Side-chain swaps in a nanobody against a Dyadobacter plasmid stabilization protein

The target was a plasmid stabilization system protein from Dyadobacter.

Target sequence: MELILEKTFLKELKRCPAFVQKQVESVLESIFRATDIMHVPNCSVMQGKENKAYYRIRVGGYRIGLKYENGVVKIVTIITIQSRGDIYKKFPPK

Starting nanobody, numbered sequentially along the chain: QVQLQESGGGLVQPGGSLRLSCAASGFTIGDRVMYWVRQAPEKGLEWVSTIIIYVDLVYYKESVKGRFTVSRDNAKNTLYLQMNSLKPEDAAQYYCATKDGYSVSYNPDYRGQGTQVTVSS

Predicted complex (target, then binder):
Amino acid sequence: MELILEKTFLKELKRCPAFVQKQVESVLESIFRATDIMHVPNCSVMQGKENKAYYRIRVGGYRIGLKYENGVVKIVTIITIQSRGDIYKKFPPK
Amino acid sequence: QVQLQESGGGLVQPGGSLRLSCAASGFTIGDRVMYWVRQAPEKGLEWVSTIIIYVDLVYYKESVKGRFTVSRDNAKNTLYLQMNSLKPEDAAQYYCATKDGYSVSYNPDYRGQGTQVTVSS
Repeated sequence: MELILEKTFLKELKRCPAFVQKQVESVLESIFRATDIMHVPNCSVMQGKENKAYYRIRVGGYRIGLKYENGVVKIVTIITIQSRGDIYKKFPPK
Repeated sequence: QVQLQESGGGLVQPGGSLRLSCAASGFTIGDRVMYWVRQAPEKGLEWVSTIIIYVDLVYYKESVKGRFTVSRDNAKNTLYLQMNSLKPEDAAQYYCATKDGYSVSYNPDYRGQGTQVTVSS
């Protein structure tokens, strides 16, 4: 799938522990190579009626927030990485 | 204006090595996702490598892993591709490429004129 990385996500990732950065490296490769969001491990849709386009990926104690656009070209926009406790405060965008 | 210029191609025997350079102007390579792509005769563009400089991440096409290594010189705004253990199937026109923003794609928006790599016995 096509992958768009928001600058905010990249800044947040750089502040994560090195082992988290390595795990996220593997996750991004999985998304890039996958043919559908359903094939991405540890990926779930966000709760709520307006969250159908927004997903989270579990990476240890962290969560990656993303937007999925299922068009002719399938596009995944990686928006943020937050701790498990913090992800629901900042994601999805309002 | 985004510009990319590749160099360092040439003729090499199987098992040989080449180092390609990609000089960028009109943008800072650290602010984008960079790519190496190649095109053999009568074939479409083939993805070789993706480089996310800001977080120092590099992905390689499976068939080039362990043989090709990407590096950079930020002061020269230049990306490099070290190609070792070259095989006949690596012969192609090589391009460095980019897109606007931090997009990772098989279809980049900008590329240079390319540099030819020929591998013959």

All structures and binding outcomes here were computed predictions, and none was measured experimentally.

Carrying Y54V, the first candidate was predicted to attach less firmly than the starting design, which served as the template. Tyr54 in CDR2 had rested against the target's helical Leu10, Lys11 and Lys14, with a backbone hydrogen bond to Lys14. The variant could not be placed reliably, but valine probably covered too little of that helix in this background.

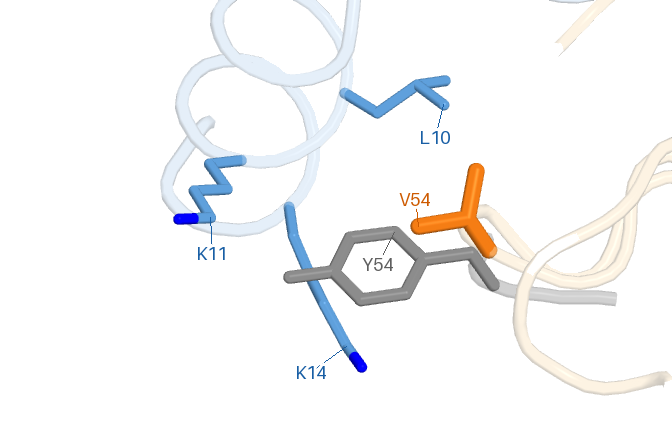
Y54V laid onto the earlier design's pose, with the old side chain gray, the new one orange and target Leu10, Lys11 and Lys14 blue. Throughout, dashed lines are the polar contacts of just the one model drawn; the text counts only contacts that most of the models share.

Following I52M, also in CDR2, the binder was expected to bind far more weakly. Ile52 had touched target Leu5, and no dependable pose emerged with methionine. A compact, branched side chain may have fitted this spot better than a long, flexible one.

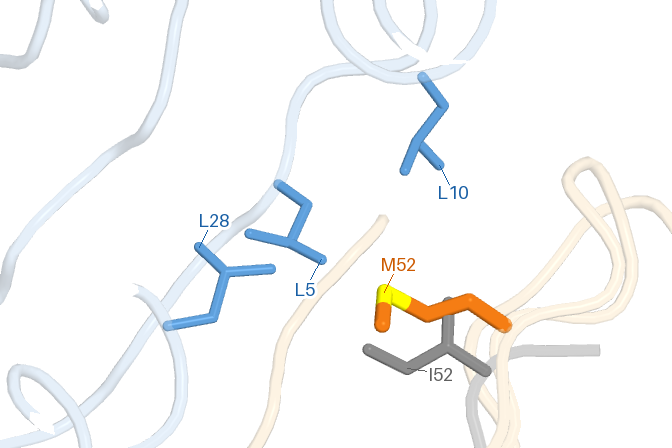
I52M beside target Leu5, Leu10 and Leu28.

The S105Y variant engaged the target far less strongly than the template did, according to the prediction. Ser105 in CDR3 had sat against target Glu2. The candidate's position was uncertain, so crowding by the much larger ring was only a plausible explanation.

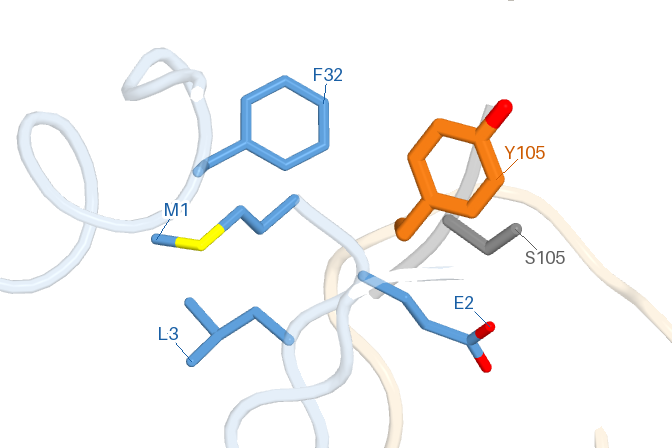
S105Y with target Met1, Glu2, Leu3 and Phe32.

When Y54L was applied, modelled binding weakened, and the complex had no well-defined arrangement. Leucine offered more hydrocarbon than valine, yet on this template it apparently still could not replace the ring lying across target Leu10, Lys11 and Lys14.

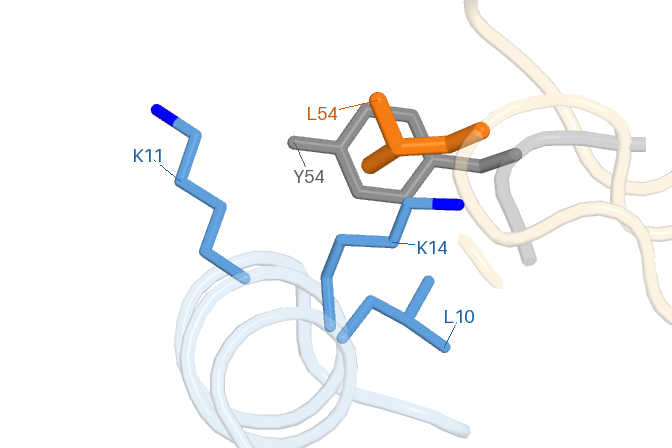
Y54L near target Leu10, Lys11 and Lys14.

With Y102L in CDR3, the binder was predicted to hold on less firmly. Tyr102 had formed a backbone-to-backbone hydrogen bond with target Leu5 while contacting Leu5, Lys7 and Leu10. No trustworthy pose was obtained. Since leucine has the same backbone groups, the likelier loss was the broad ring bridging the target's strand and helix.

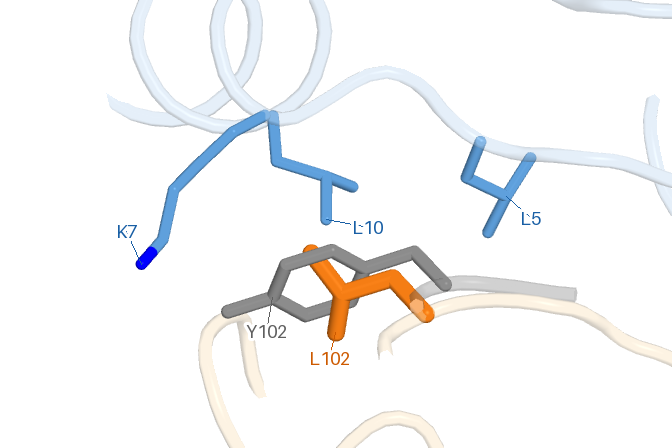
Y102L alongside target Leu5, Lys7 and Leu10.

Following S103V, the binder bound far more strongly in the prediction, and this candidate became the template. Ser103 in CDR3 had only grazed target Glu2, Leu3 and Ile4. Valine settled against Glu2, although the binder's Val104 lost its contact with target Leu5. Valine favors an extended backbone, so it may have steadied the stretch where binder residues 102 and 104 paired with the target's strand.

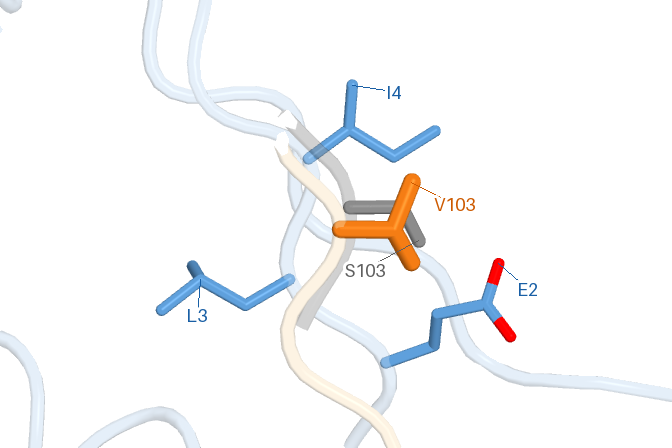
S103V next to target Glu2, Leu3 and Ile4.

The D31F+L57I+V104I variant was computed to engage the target about as strongly as the template, and was set aside. Position 31 in CDR1 made no persistent contact with either side chain, and Ile57 in CDR2 met target Glu25 as leucine had. Ile104 in CDR3 added target Leu5 to its contacts with Leu3 and Phe32, while binder Lys99 lost its salt bridge to target Glu2. Gain and loss may have cancelled.

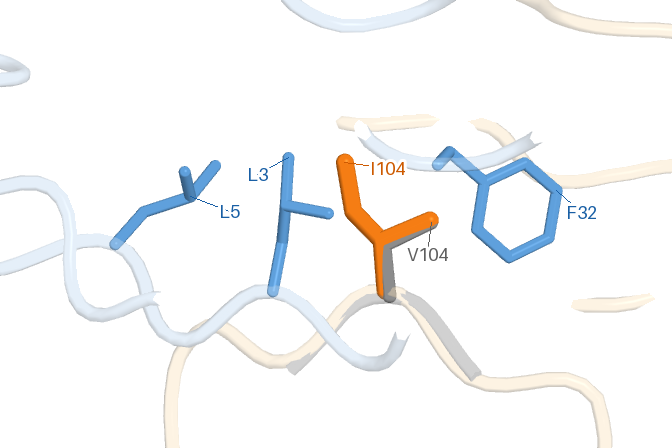
V104I among target Leu3, Leu5 and Phe32.

When Y102E was introduced, predicted binding weakened sharply. The template's Tyr102 had contacted target Leu5, Lys7 and Leu10 and hydrogen-bonded to Lys7. Glutamate might seem a natural partner for that lysine, but no reliable pose resulted. Removing the ring and putting a charge beside the leucines probably cost more than any attraction could repay.

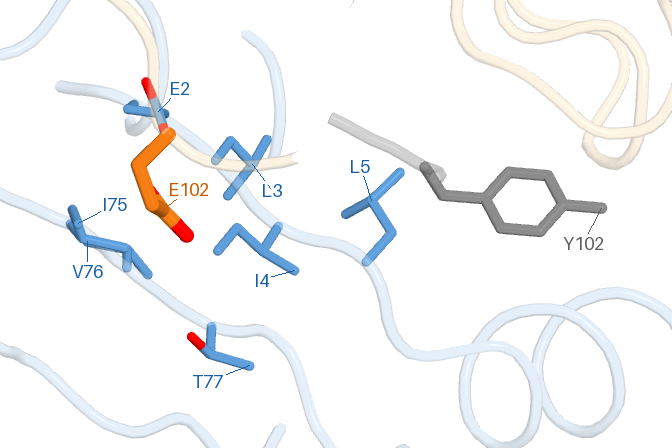
Y102E overlaid on the earlier design's pose, with target Glu2 to Leu5 and Ile75 to Thr77.

Carrying Y54L+V55I+V104I, the binder was expected to attach with about equal firmness, so the template stayed. In CDR2, Leu54 kept target Leu10 and Lys14 but gave up Lys7, Lys11 and the backbone hydrogen bond, and Ile55 merely brushed the surface where valine had leaned on Leu10. Ile104 reached target Leu5, and binder Tyr59 shifted from target Glu25 toward Glu29 and Phe32. The binder's Ile52 contact and Lys99 salt bridge disappeared. Either Val103 or the accompanying swaps could have made Y54L tolerable this time.

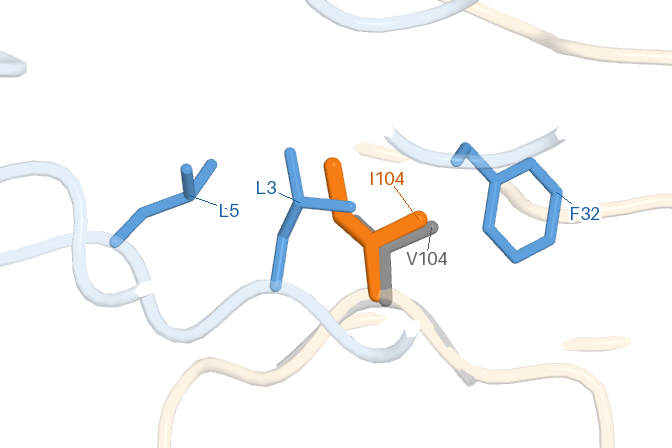
V104I facing target Leu3, Leu5 and Phe32.

Following V55D+V103T+Y106R, the binder was predicted to bind far more weakly. The original side chains had touched target Leu10, Glu2 and Phe32, respectively, and the candidate could not be positioned with confidence. Aspartate and arginine brought charge to hydrophobic partners, and threonine made position 103 more polar. Any of these could have hurt, and none was tested alone.

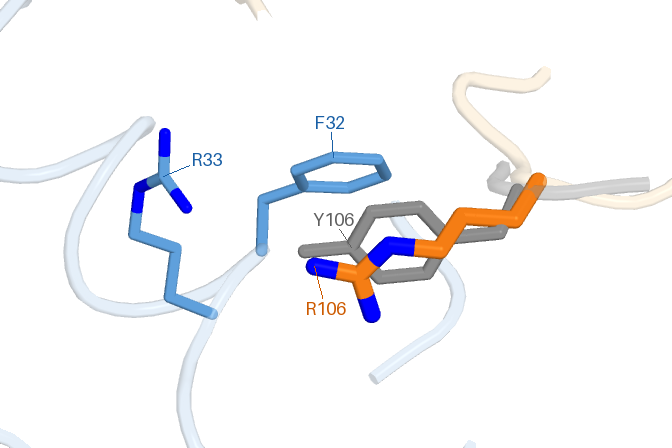
Y106R beside target Phe32 and Arg33.

The Y54R+Y59F+V104I variant roughly matched the template in predicted binding and was not kept. Arg54 only skimmed target Lys14. Phe59 in CDR2, lacking the hydroxyl, lost the hydrogen bond to the backbone of target Glu25 but lay against Glu25, Leu28 and Glu29. Ile104 again reached target Leu5, while the Lys99 salt bridge and the packing of binder Tyr102 against target Lys7 were lost. In this combination, neither the ring at 54 nor the hydroxyl at 59 seemed essential.

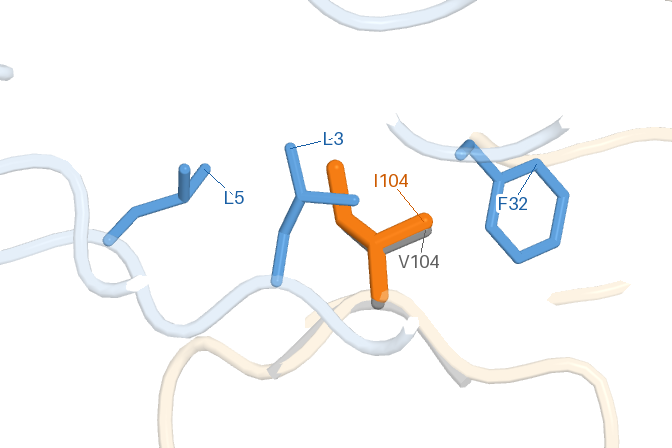
V104I with target Leu3, Leu5 and Phe32.

When L57H was applied, modelled binding strengthened, giving a new template. His57 preserved the contact with target Glu25 and added a hydrogen bond to the backbone of target Gln21, which leucine's side chain could not make. The backbone of binder Val58 also bonded to Glu25. These polar links plausibly accounted for the gain.

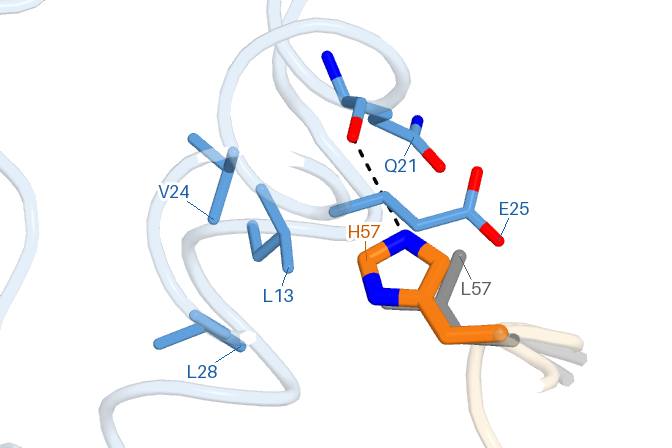
L57H near target Gln21, Val24, Glu25 and Leu28.

Carrying Y59S, the binder was predicted to attach far less firmly. Tyr59 had stretched along target Glu25 and Glu29, whereas serine scarcely reached Glu29. Binder His57 switched its hydrogen bond from Gln21 to Glu25, and Ser105 gained one to target Glu2, but Ile52 and Val55 lost target Leu5 and Leu13, respectively. Given the earlier tolerance of phenylalanine, the ring was probably what mattered.

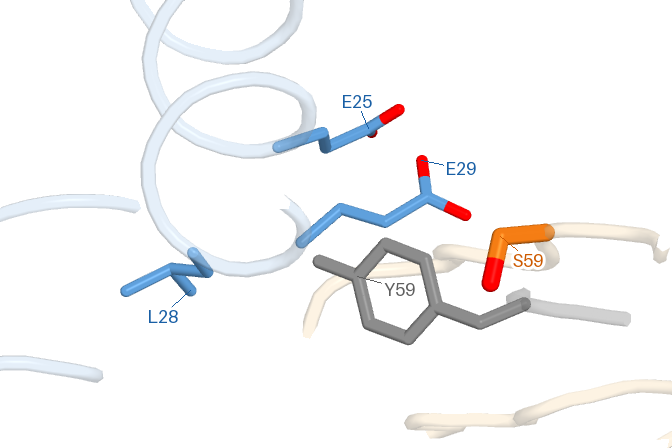
Y59S alongside target Glu25, Leu28 and Glu29.

Following V33G+H57L+V104I, the binder was computed to bind more strongly and became the template. Position 33 in CDR1 had no lasting target contact before or after. The return to Leu57 gave up the bond to target Gln21, and Val58's bond to Glu25 went too, while Ile104 added target Leu5. Binder Ser105 gained a hydrogen bond to target Glu2, and Tyr106 gained one to the backbone of Phe32. Val55 traded target Leu13 for Lys14, and Tyr54 lost Lys11. Earlier combinations containing V104I had been neutral, so Gly33 may have let the loops settle differently, but no single swap could be credited.

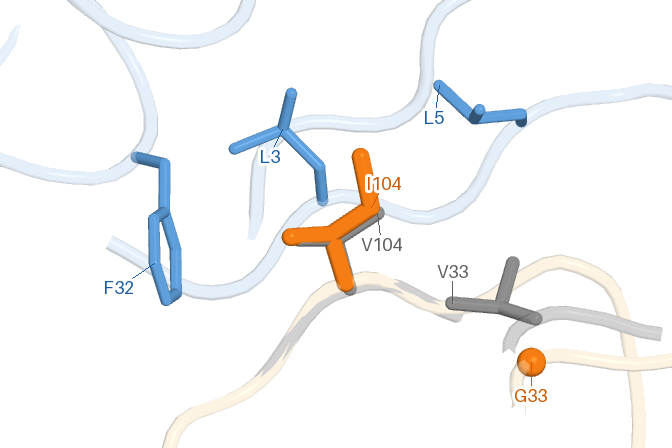
V104I and V33G, shown with target Leu3, Leu5 and Phe32.

The Y54H variant was expected to engage the target about as strongly as the template, which was retained. Histidine kept target Leu10 but not Lys7 or Lys14. Binder Val55 regained target Leu13, Ile104 lost Leu5, and framework Lys65 came near the similarly charged target Arg33. Tyrosine's wider reach again appeared dispensable in a template containing Val103.

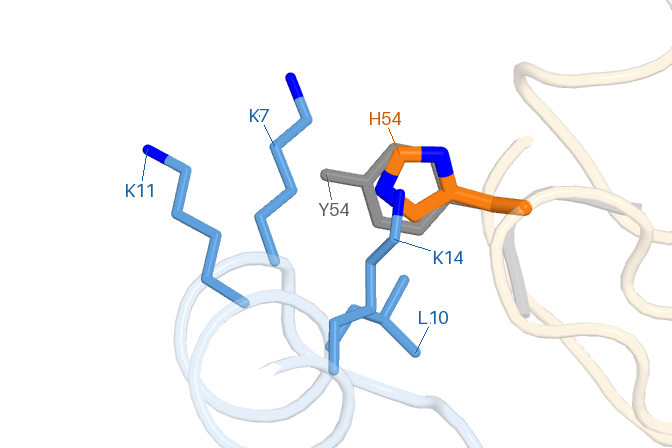
Y54H beside target Lys7, Leu10, Lys11 and Lys14.

When V55I was applied, predicted binding persisted essentially unchanged, and the swap was not adopted. Isoleucine added target Leu13 to the contacts with Leu10 and Lys14. Binder Tyr59 stopped packing against target Glu25, but touched Leu28 and bonded to the backbone of Glu29. The extra carbon seemed to be accommodated without net benefit.

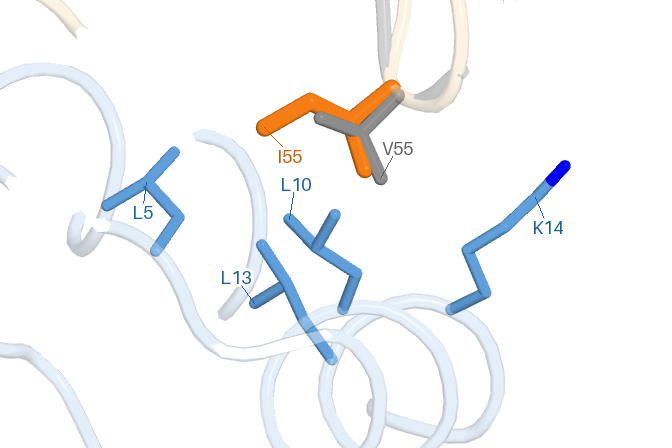
V55I among target Leu5, Leu10, Leu13 and Lys14.

The best design overall therefore carried V33G+S103V+V104I relative to the start. It was predicted to bind far more strongly than the starting nanobody, with a confidently modelled interface.

Final sequence: QVQLQESGGGLVQPGGSLRLSCAASGFTIGDRGMYWVRQAPEKGLEWVSTIIIYVDLVYYKESVKGRFTVSRDNAKNTLYLQMNSLKPEDAAQYYCATKDGYVISYNPDYRGQGTQVTVSS

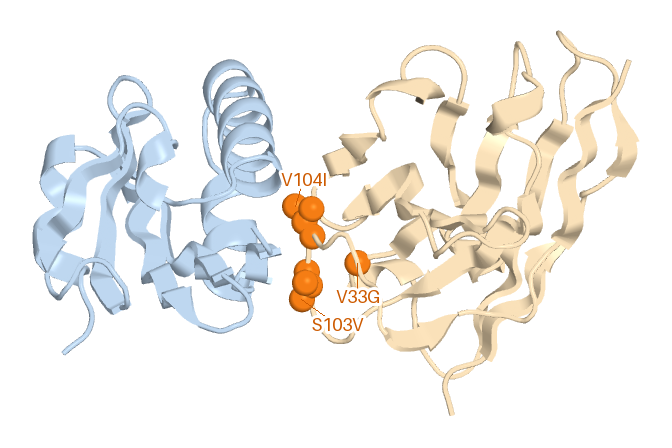
The whole final complex, with the target pale blue, the binder pale orange and the side chains that differ from the start as orange spheres.

The predictions favored a binder that laid CDR3 along the target's N-terminal strand, with the backbones of positions 102 and 104 bonded to target Leu5 and Leu3. That loop did best with tyrosine at 102, valine at 103 (the clearest single gain), valine or isoleucine at 104 and a small serine at 105. Binder Tyr106 and framework Trp47 covered target Phe32, and the backbone of binder Tyr60 bonded to target Arg33. The salt bridge from binder Lys99 to target Glu2 was present, though several candidates lost it without a net penalty.

In CDR2, the predictions favored isoleucine at 52, a branched hydrophobic residue at 55 and an aromatic ring at 59 against the target helix bearing Glu25 and Glu29. Histidine beat leucine at 57 in a direct comparison, although the best design had leucine. Position 54 preferred tyrosine in the starting background but was more permissive later. The changes to avoid were methionine at 52, serine at 59, a bulky ring at 105, loss of the ring at 102 and, probably, charged side chains at 55 or 106 facing the target's Leu10 and Phe32.